# Design review: a minibinder against a cyanobacterial phospholipid-binding protein

The target is a phospholipid-binding protein from Cyanobacteriota.

Target sequence, possibly a single domain: MAQMANVVQSLVATGHTIRGVCYARPDYISQAIAGLSAIPPERVGPSGEYDYYGLVKRIQIKFCDRVGRSAVRQLTVKQRGSAVILSGQLDTLDLLDQLVELALHTEGATHVEVHDVQVSSLELSQPARVA

Starting binder sequence: MPAESSALYLVRVDDPSERPRTRRLIERRARRLKRSLRDARFSFEVEPFGRGLLVAFVDADGRIDEYDRAIRRVLRGFRVYELSRN

All structures and binding effects described here are computed predictions, and none has been measured.

## R12D + R51N

R12D + R51N is predicted to impair binding severely. In the starting binder, R12 on strand 1 and R51 in a loop both form salt bridges with target D97. The mutant has no reliable docked position, plausibly because it removes both positive charges and sets an acid beside that aspartate. Neither swap can be blamed alone, and both arginines stay.

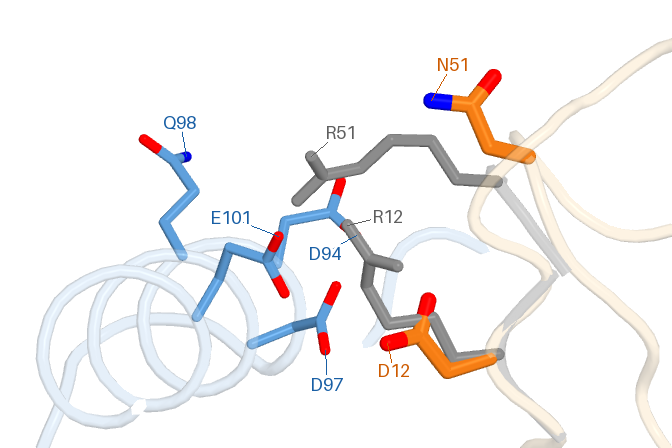
R12D + R51N is laid onto the earlier pose near target D94, D97 and E101, with old side chains gray, new ones orange and target residues blue. Each close-up shows one of several predicted models, with close polar atoms joined by dashes; a bond that most other predictions lack is treated as absent in the text.

## L83F

The L83F mutant is predicted to impair binding greatly. Binder L83, on strand 4, rests against target L11, whereas the phenylalanine version cannot be placed with confidence. Both side chains are hydrophobic, so the likely problem is fitting a larger, rigid ring. Leucine is retained.

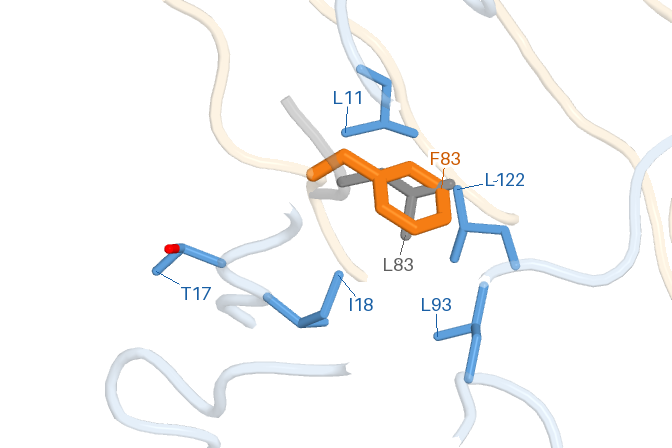
L83F is overlaid on the earlier pose among target L11, I18, L93 and L122.

## V80A

Shortening a strand 4 side chain with V80A is predicted to improve binding. Valine only grazes target R19, G20 and C22, and alanine still grazes the latter two. Elsewhere, binder L8 and L83 lose their packing against target V7 and L11, and binder R79 loses a hydrogen bond to target Y28. These contacts do not explain the gain. The mutant becomes the best design so far.

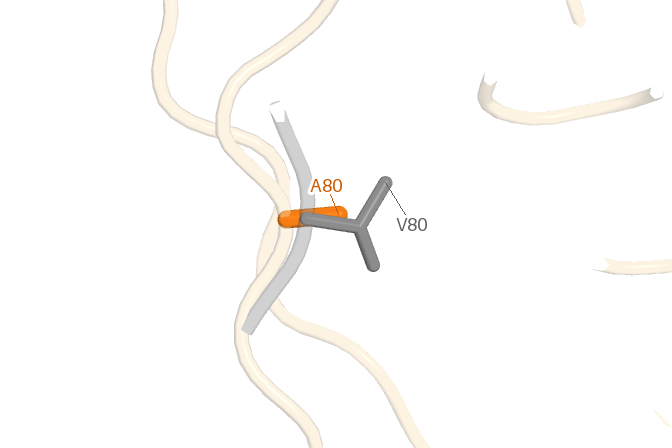
V80A is shown with no target residue near enough to draw.

## E47K

E47K, a charge reversal on strand 2, is predicted to impair binding sharply. Lysine lies against target M4 just as glutamate does. Binder F49 loses target V8, while binder L8 gains target V7 and L11, and binder L83 regains target L11. A positive charge may be unwelcome here, but the mixed contact changes give no clear cause. The swap is dropped.

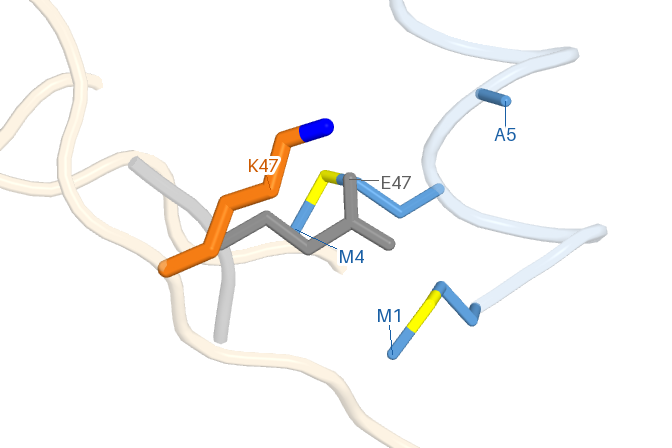
E47K appears beside target M1, M4 and A5.

## Y81E

The swap Y81E is predicted to impair binding severely. From strand 4, the tyrosine packs against target I18, C22, D97 and V100 and hydrogen-bonds to that same aspartate. With glutamate, no dependable complex emerges. It probably fails to cover the hydrophobic patch and also repels target D97, so tyrosine stays.

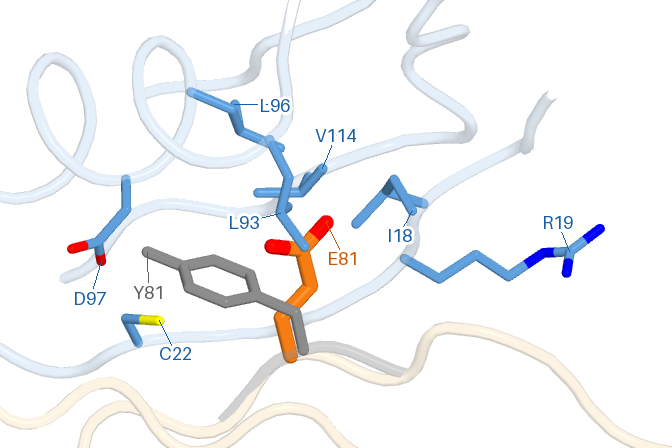
Y81E is superimposed on the earlier pose with target I18, C22, L93 and D97.

## S84T

Adding a methyl group through S84T is predicted to impair binding. The serine, on strand 4, only brushes target L11 and H16. Threonine packs against target L11, but binder L54 loses contact with target V8. The new contact may come at the expense of packing elsewhere, and the swap is not kept.

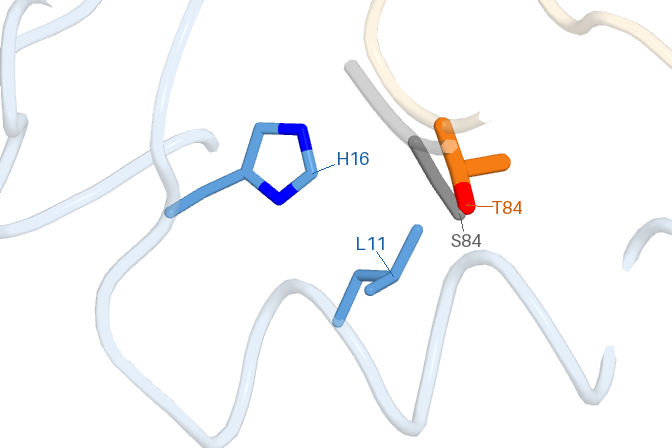
S84T is drawn next to target L11 and H16.

## E82A

E82A is predicted to impair binding. On strand 4, E82 holds target R19 through a backbone hydrogen bond, side-chain packing and a salt bridge. Alanine keeps only the backbone bond, and the binder shifts. Its S84 gains a backbone bond to target T17, its L8 and R85 meet target L11 and T14, and its Y81 leaves target V100. These gains apparently cannot replace an acidic side chain beside the arginine, so glutamate remains.

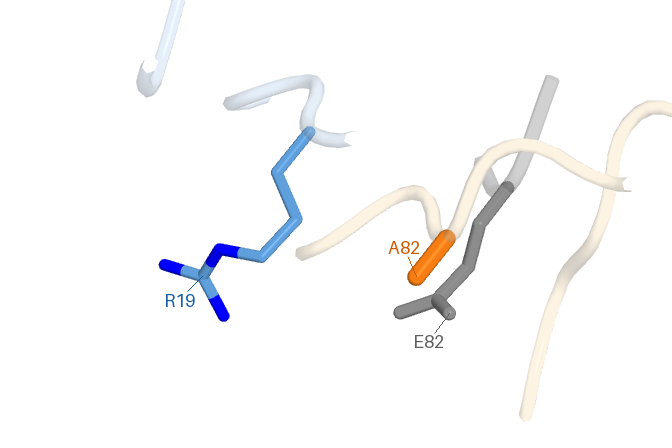
E82A is shown with target R19.

## R85P

R85P, at the end of strand 4, is predicted to improve binding. Arginine has no lasting contact with the target, whereas proline sits against target H16. Its neighbors engage too: binder S84 and N86 gain backbone hydrogen bonds to target T17 and G15, and the serine also bonds to target R19. Proline restricts backbone rotation and may hold the tail in a shape suited to strand pairing. The best design so far now carries V80A + R85P.

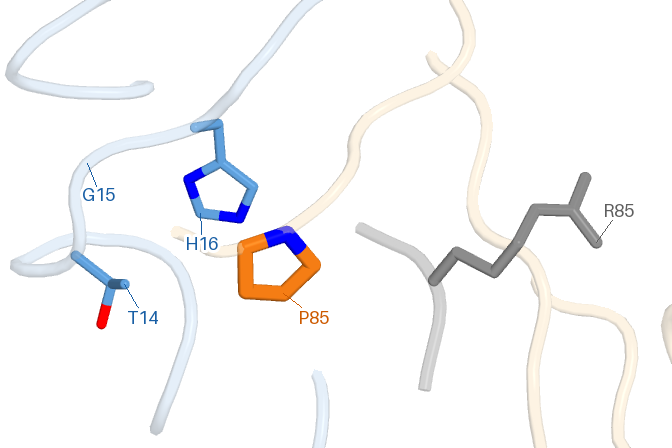
R85P is seen near target T14, G15 and H16, with the old binder laid onto the new pose.

## R51H

The R51H mutant is predicted to leave binding about the same. In the best design so far, this loop arginine no longer has a stable partner on the target. Histidine touches target Q126 without evident benefit, which suggests that the position contributes little in this pose. Arginine is kept.

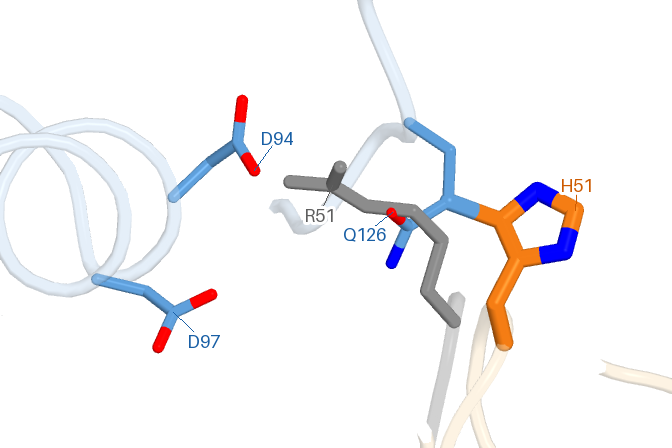
R51H appears with target D94, D97 and Q126.

## L10E + A80N

Together, L10E + A80N are predicted to impair binding greatly. Binder L10, on strand 1, lies against target L93 and L124, while binder A80 only skims target R19 and G20. The mutant finds no convincing placement. Pressing a charge against leucines is a plausible cause, although asparagine could also crowd strand 4. Neither swap goes forward.

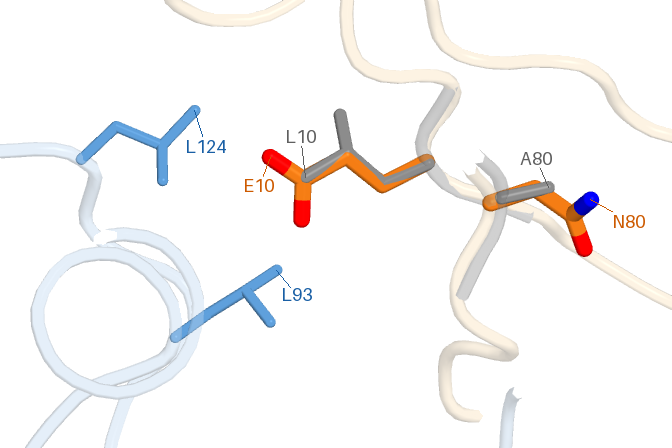
L10E + A80N is laid onto the earlier pose, with target L93 and L124 drawn.

## Y81E with V80A + R85P in place

On this background, Y81E is again predicted to impair binding severely. Tyrosine makes the same contacts with target I18, C22, D97 and V100, and the mutant again cannot be docked reliably. The added bonds along the binder's tail seem unable to compensate, and tyrosine stays.

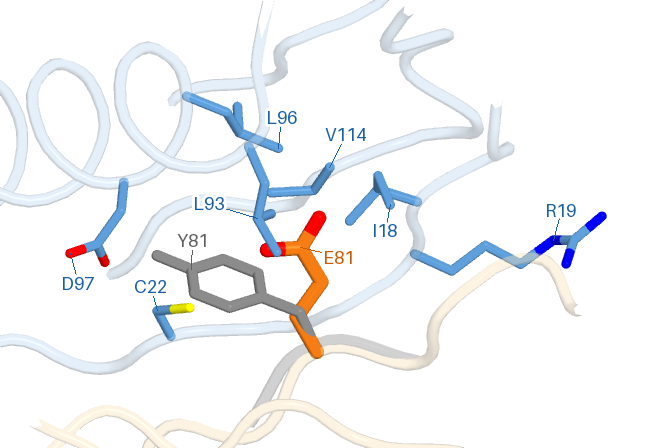
Y81E is overlaid on the earlier pose amid target I18, C22, L96 and D97.

## E82F

Introducing a ring with E82F is predicted to impair binding. Both side chains pack against target R19 and the backbone bond to it survives, but binder A56 loses target M4. Glutamate shows no salt bridge in this background. Still, the alanine and phenylalanine results together suggest that its charge suits the nearby arginine, and it is retained.

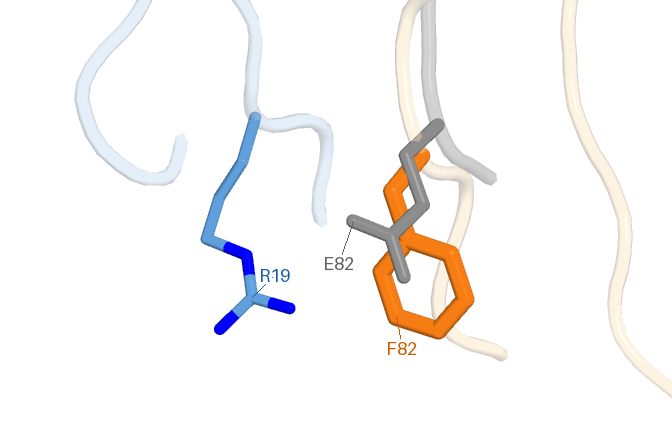
E82F is drawn alongside target R19.

## F49L

The loop swap F49L is predicted to impair binding markedly. Leucine preserves the contact with target L124, but binder A56 loses target M4, binder R79 loses target C22, and binder N86 loses a hydrogen bond to target Q118. The larger ring may help seat the whole binder, though the local contact does not account for so large an effect. Phenylalanine stays.

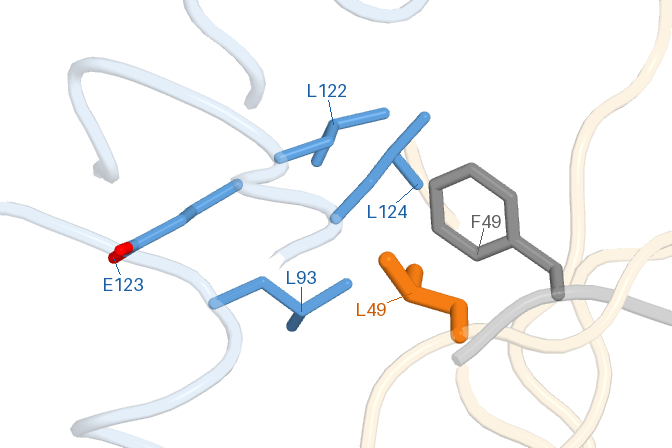
F49L is shown among target L93, L122 and L124.

## E45Q + Y81T

E45Q + Y81T is predicted to impair binding severely. Before the swaps, E45 on strand 2 touches target M4, and binder Y81 covers the patch around target I18 and C22 while bonding to target D97. Afterward there is no trustworthy pose. Threonine is probably too short to do both of tyrosine's jobs, consistent with Y81E, but E45Q may contribute. Both are discarded.

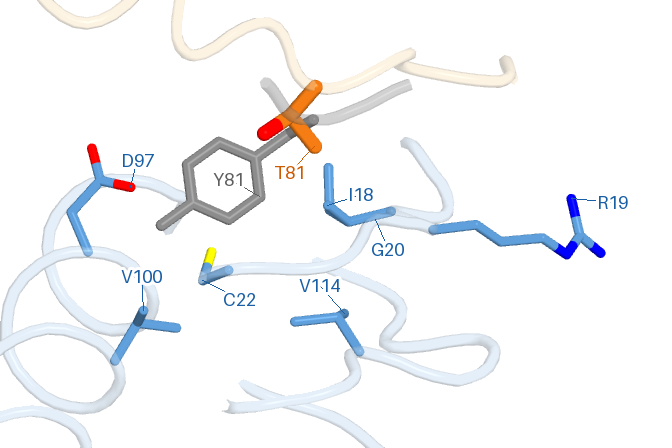
Y81T appears with target I18, C22, D97 and V100.

## L10F + S84I

The pair L10F + S84I is predicted to improve binding. Phenylalanine keeps leucine's contact with target L93 but not with target L124. Isoleucine retains the backbone bond to target T17 and trades serine's hydrogen bond to target R19 for packing against both residues. Binder R79 regains its bond to target Y28, binder L83 reaches target L93, and binder Y81 loses target V100.

More nonpolar contact may explain the gain, but neither swap is tested alone. Since threonine at position 84 is unfavorable, added bulk there is not enough by itself. Both swaps join the best design so far.

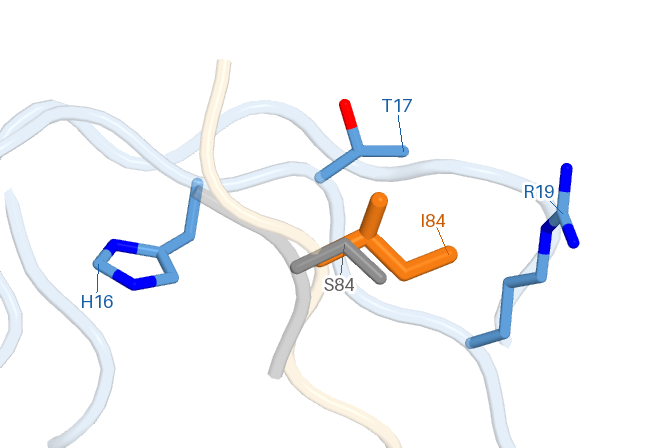
S84I is seen beside target H16, T17 and R19.

## E47I

E47I is predicted to leave binding essentially unchanged. Isoleucine takes over glutamate's packing against target M4. The negative charge therefore looks dispensable, and the E47K result more likely reflects adding lysine than losing the acid. The swap is not adopted.

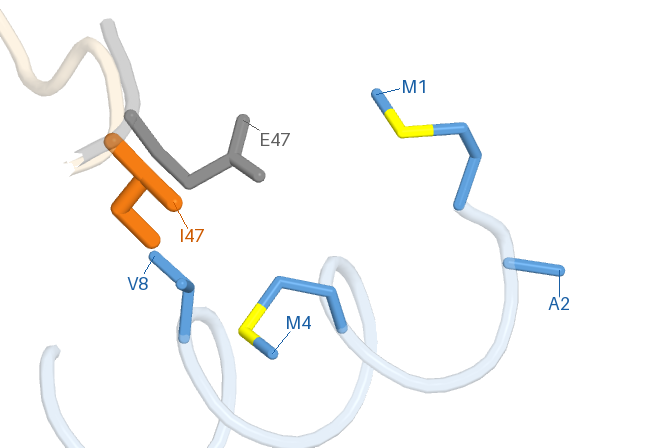
E47I is shown near target M1, M4 and V8.

## E45S + N86G

Trimming two side chains with E45S + N86G is predicted to impair binding. Serine loses glutamate's contact with target M4. At the binder's C terminus, N86 packs against target G15 and H16 and hydrogen-bonds to target T17 and Q118. Glycine's backbone still bonds to target G15 and T17, but the packing and the link to target Q118 disappear. Either loss could matter, and neither swap is kept.

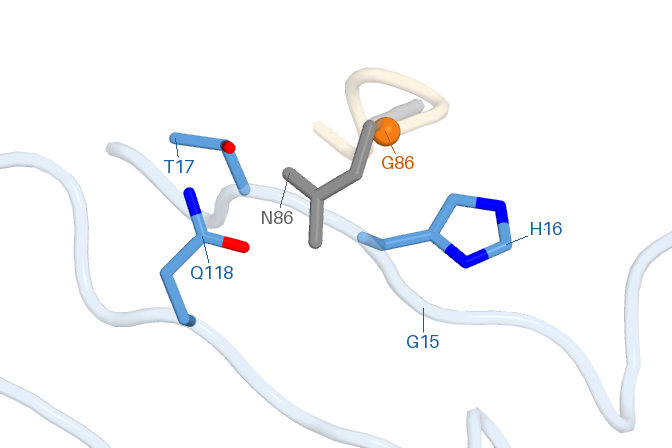
N86G is drawn with target G15, H16, T17 and Q118.

## L10F + V80A + S84I + R85P

The best design overall carries these four swaps. Together they are predicted to improve binding greatly over the start, with a confidently modelled interface.

Final binder sequence: MPAESSALYFVRVDDPSERPRTRRLIERRARRLKRSLRDARFSFEVEPFGRGLLVAFVDADGRIDEYDRAIRRVLRGFRAYELIPN

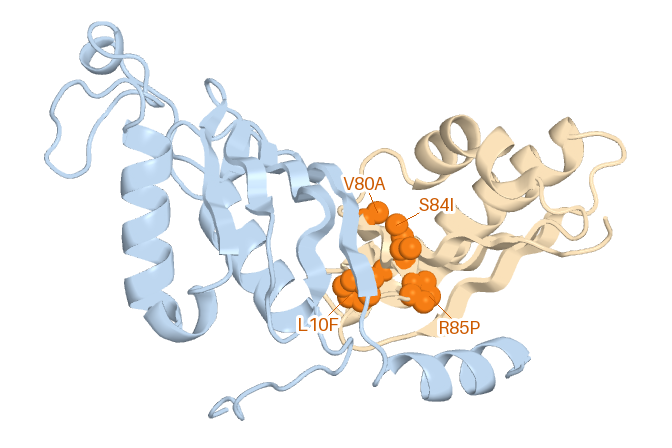
The whole final complex shows the target in pale blue and the binder in pale orange, with the side chains of L10F + V80A + S84I + R85P as orange spheres.

## What this target wants from a binder

The predictions favor a binder edge that pairs with the target backbone, joining binder positions 82, 84 and 86 to target R19, T17 and G15. Along that edge they prefer a small alanine at 80, glutamate at 82, leucine at 83 and proline at 85. Isoleucine at 84 and asparagine at 86 also fit, though their support comes from paired swaps. Binder Y81 appears central, covering target I18 and C22 while hydrogen-bonding to target D97.

Around the strand, the models favor positive charge facing the target's acids: binder R12 pairs with target D97, and binder R79, which is never varied, with target D97 and E101. They also favor a hydrophobic residue at binder position 10 against target L93, and phenylalanine at 49, which ends up against target V8 and V12. Binder positions 45 and 47 cover target M4, and either glutamate or isoleucine serves at 47.

In the binder, the predictions argue against replacing Y81, and against phenylalanine at 83, lysine at 47, leucine at 49, threonine at 84, and alanine or phenylalanine at 82. Acids at 10 or 12 and shortened side chains at 45 or 86 also look risky, although each is seen only alongside another swap.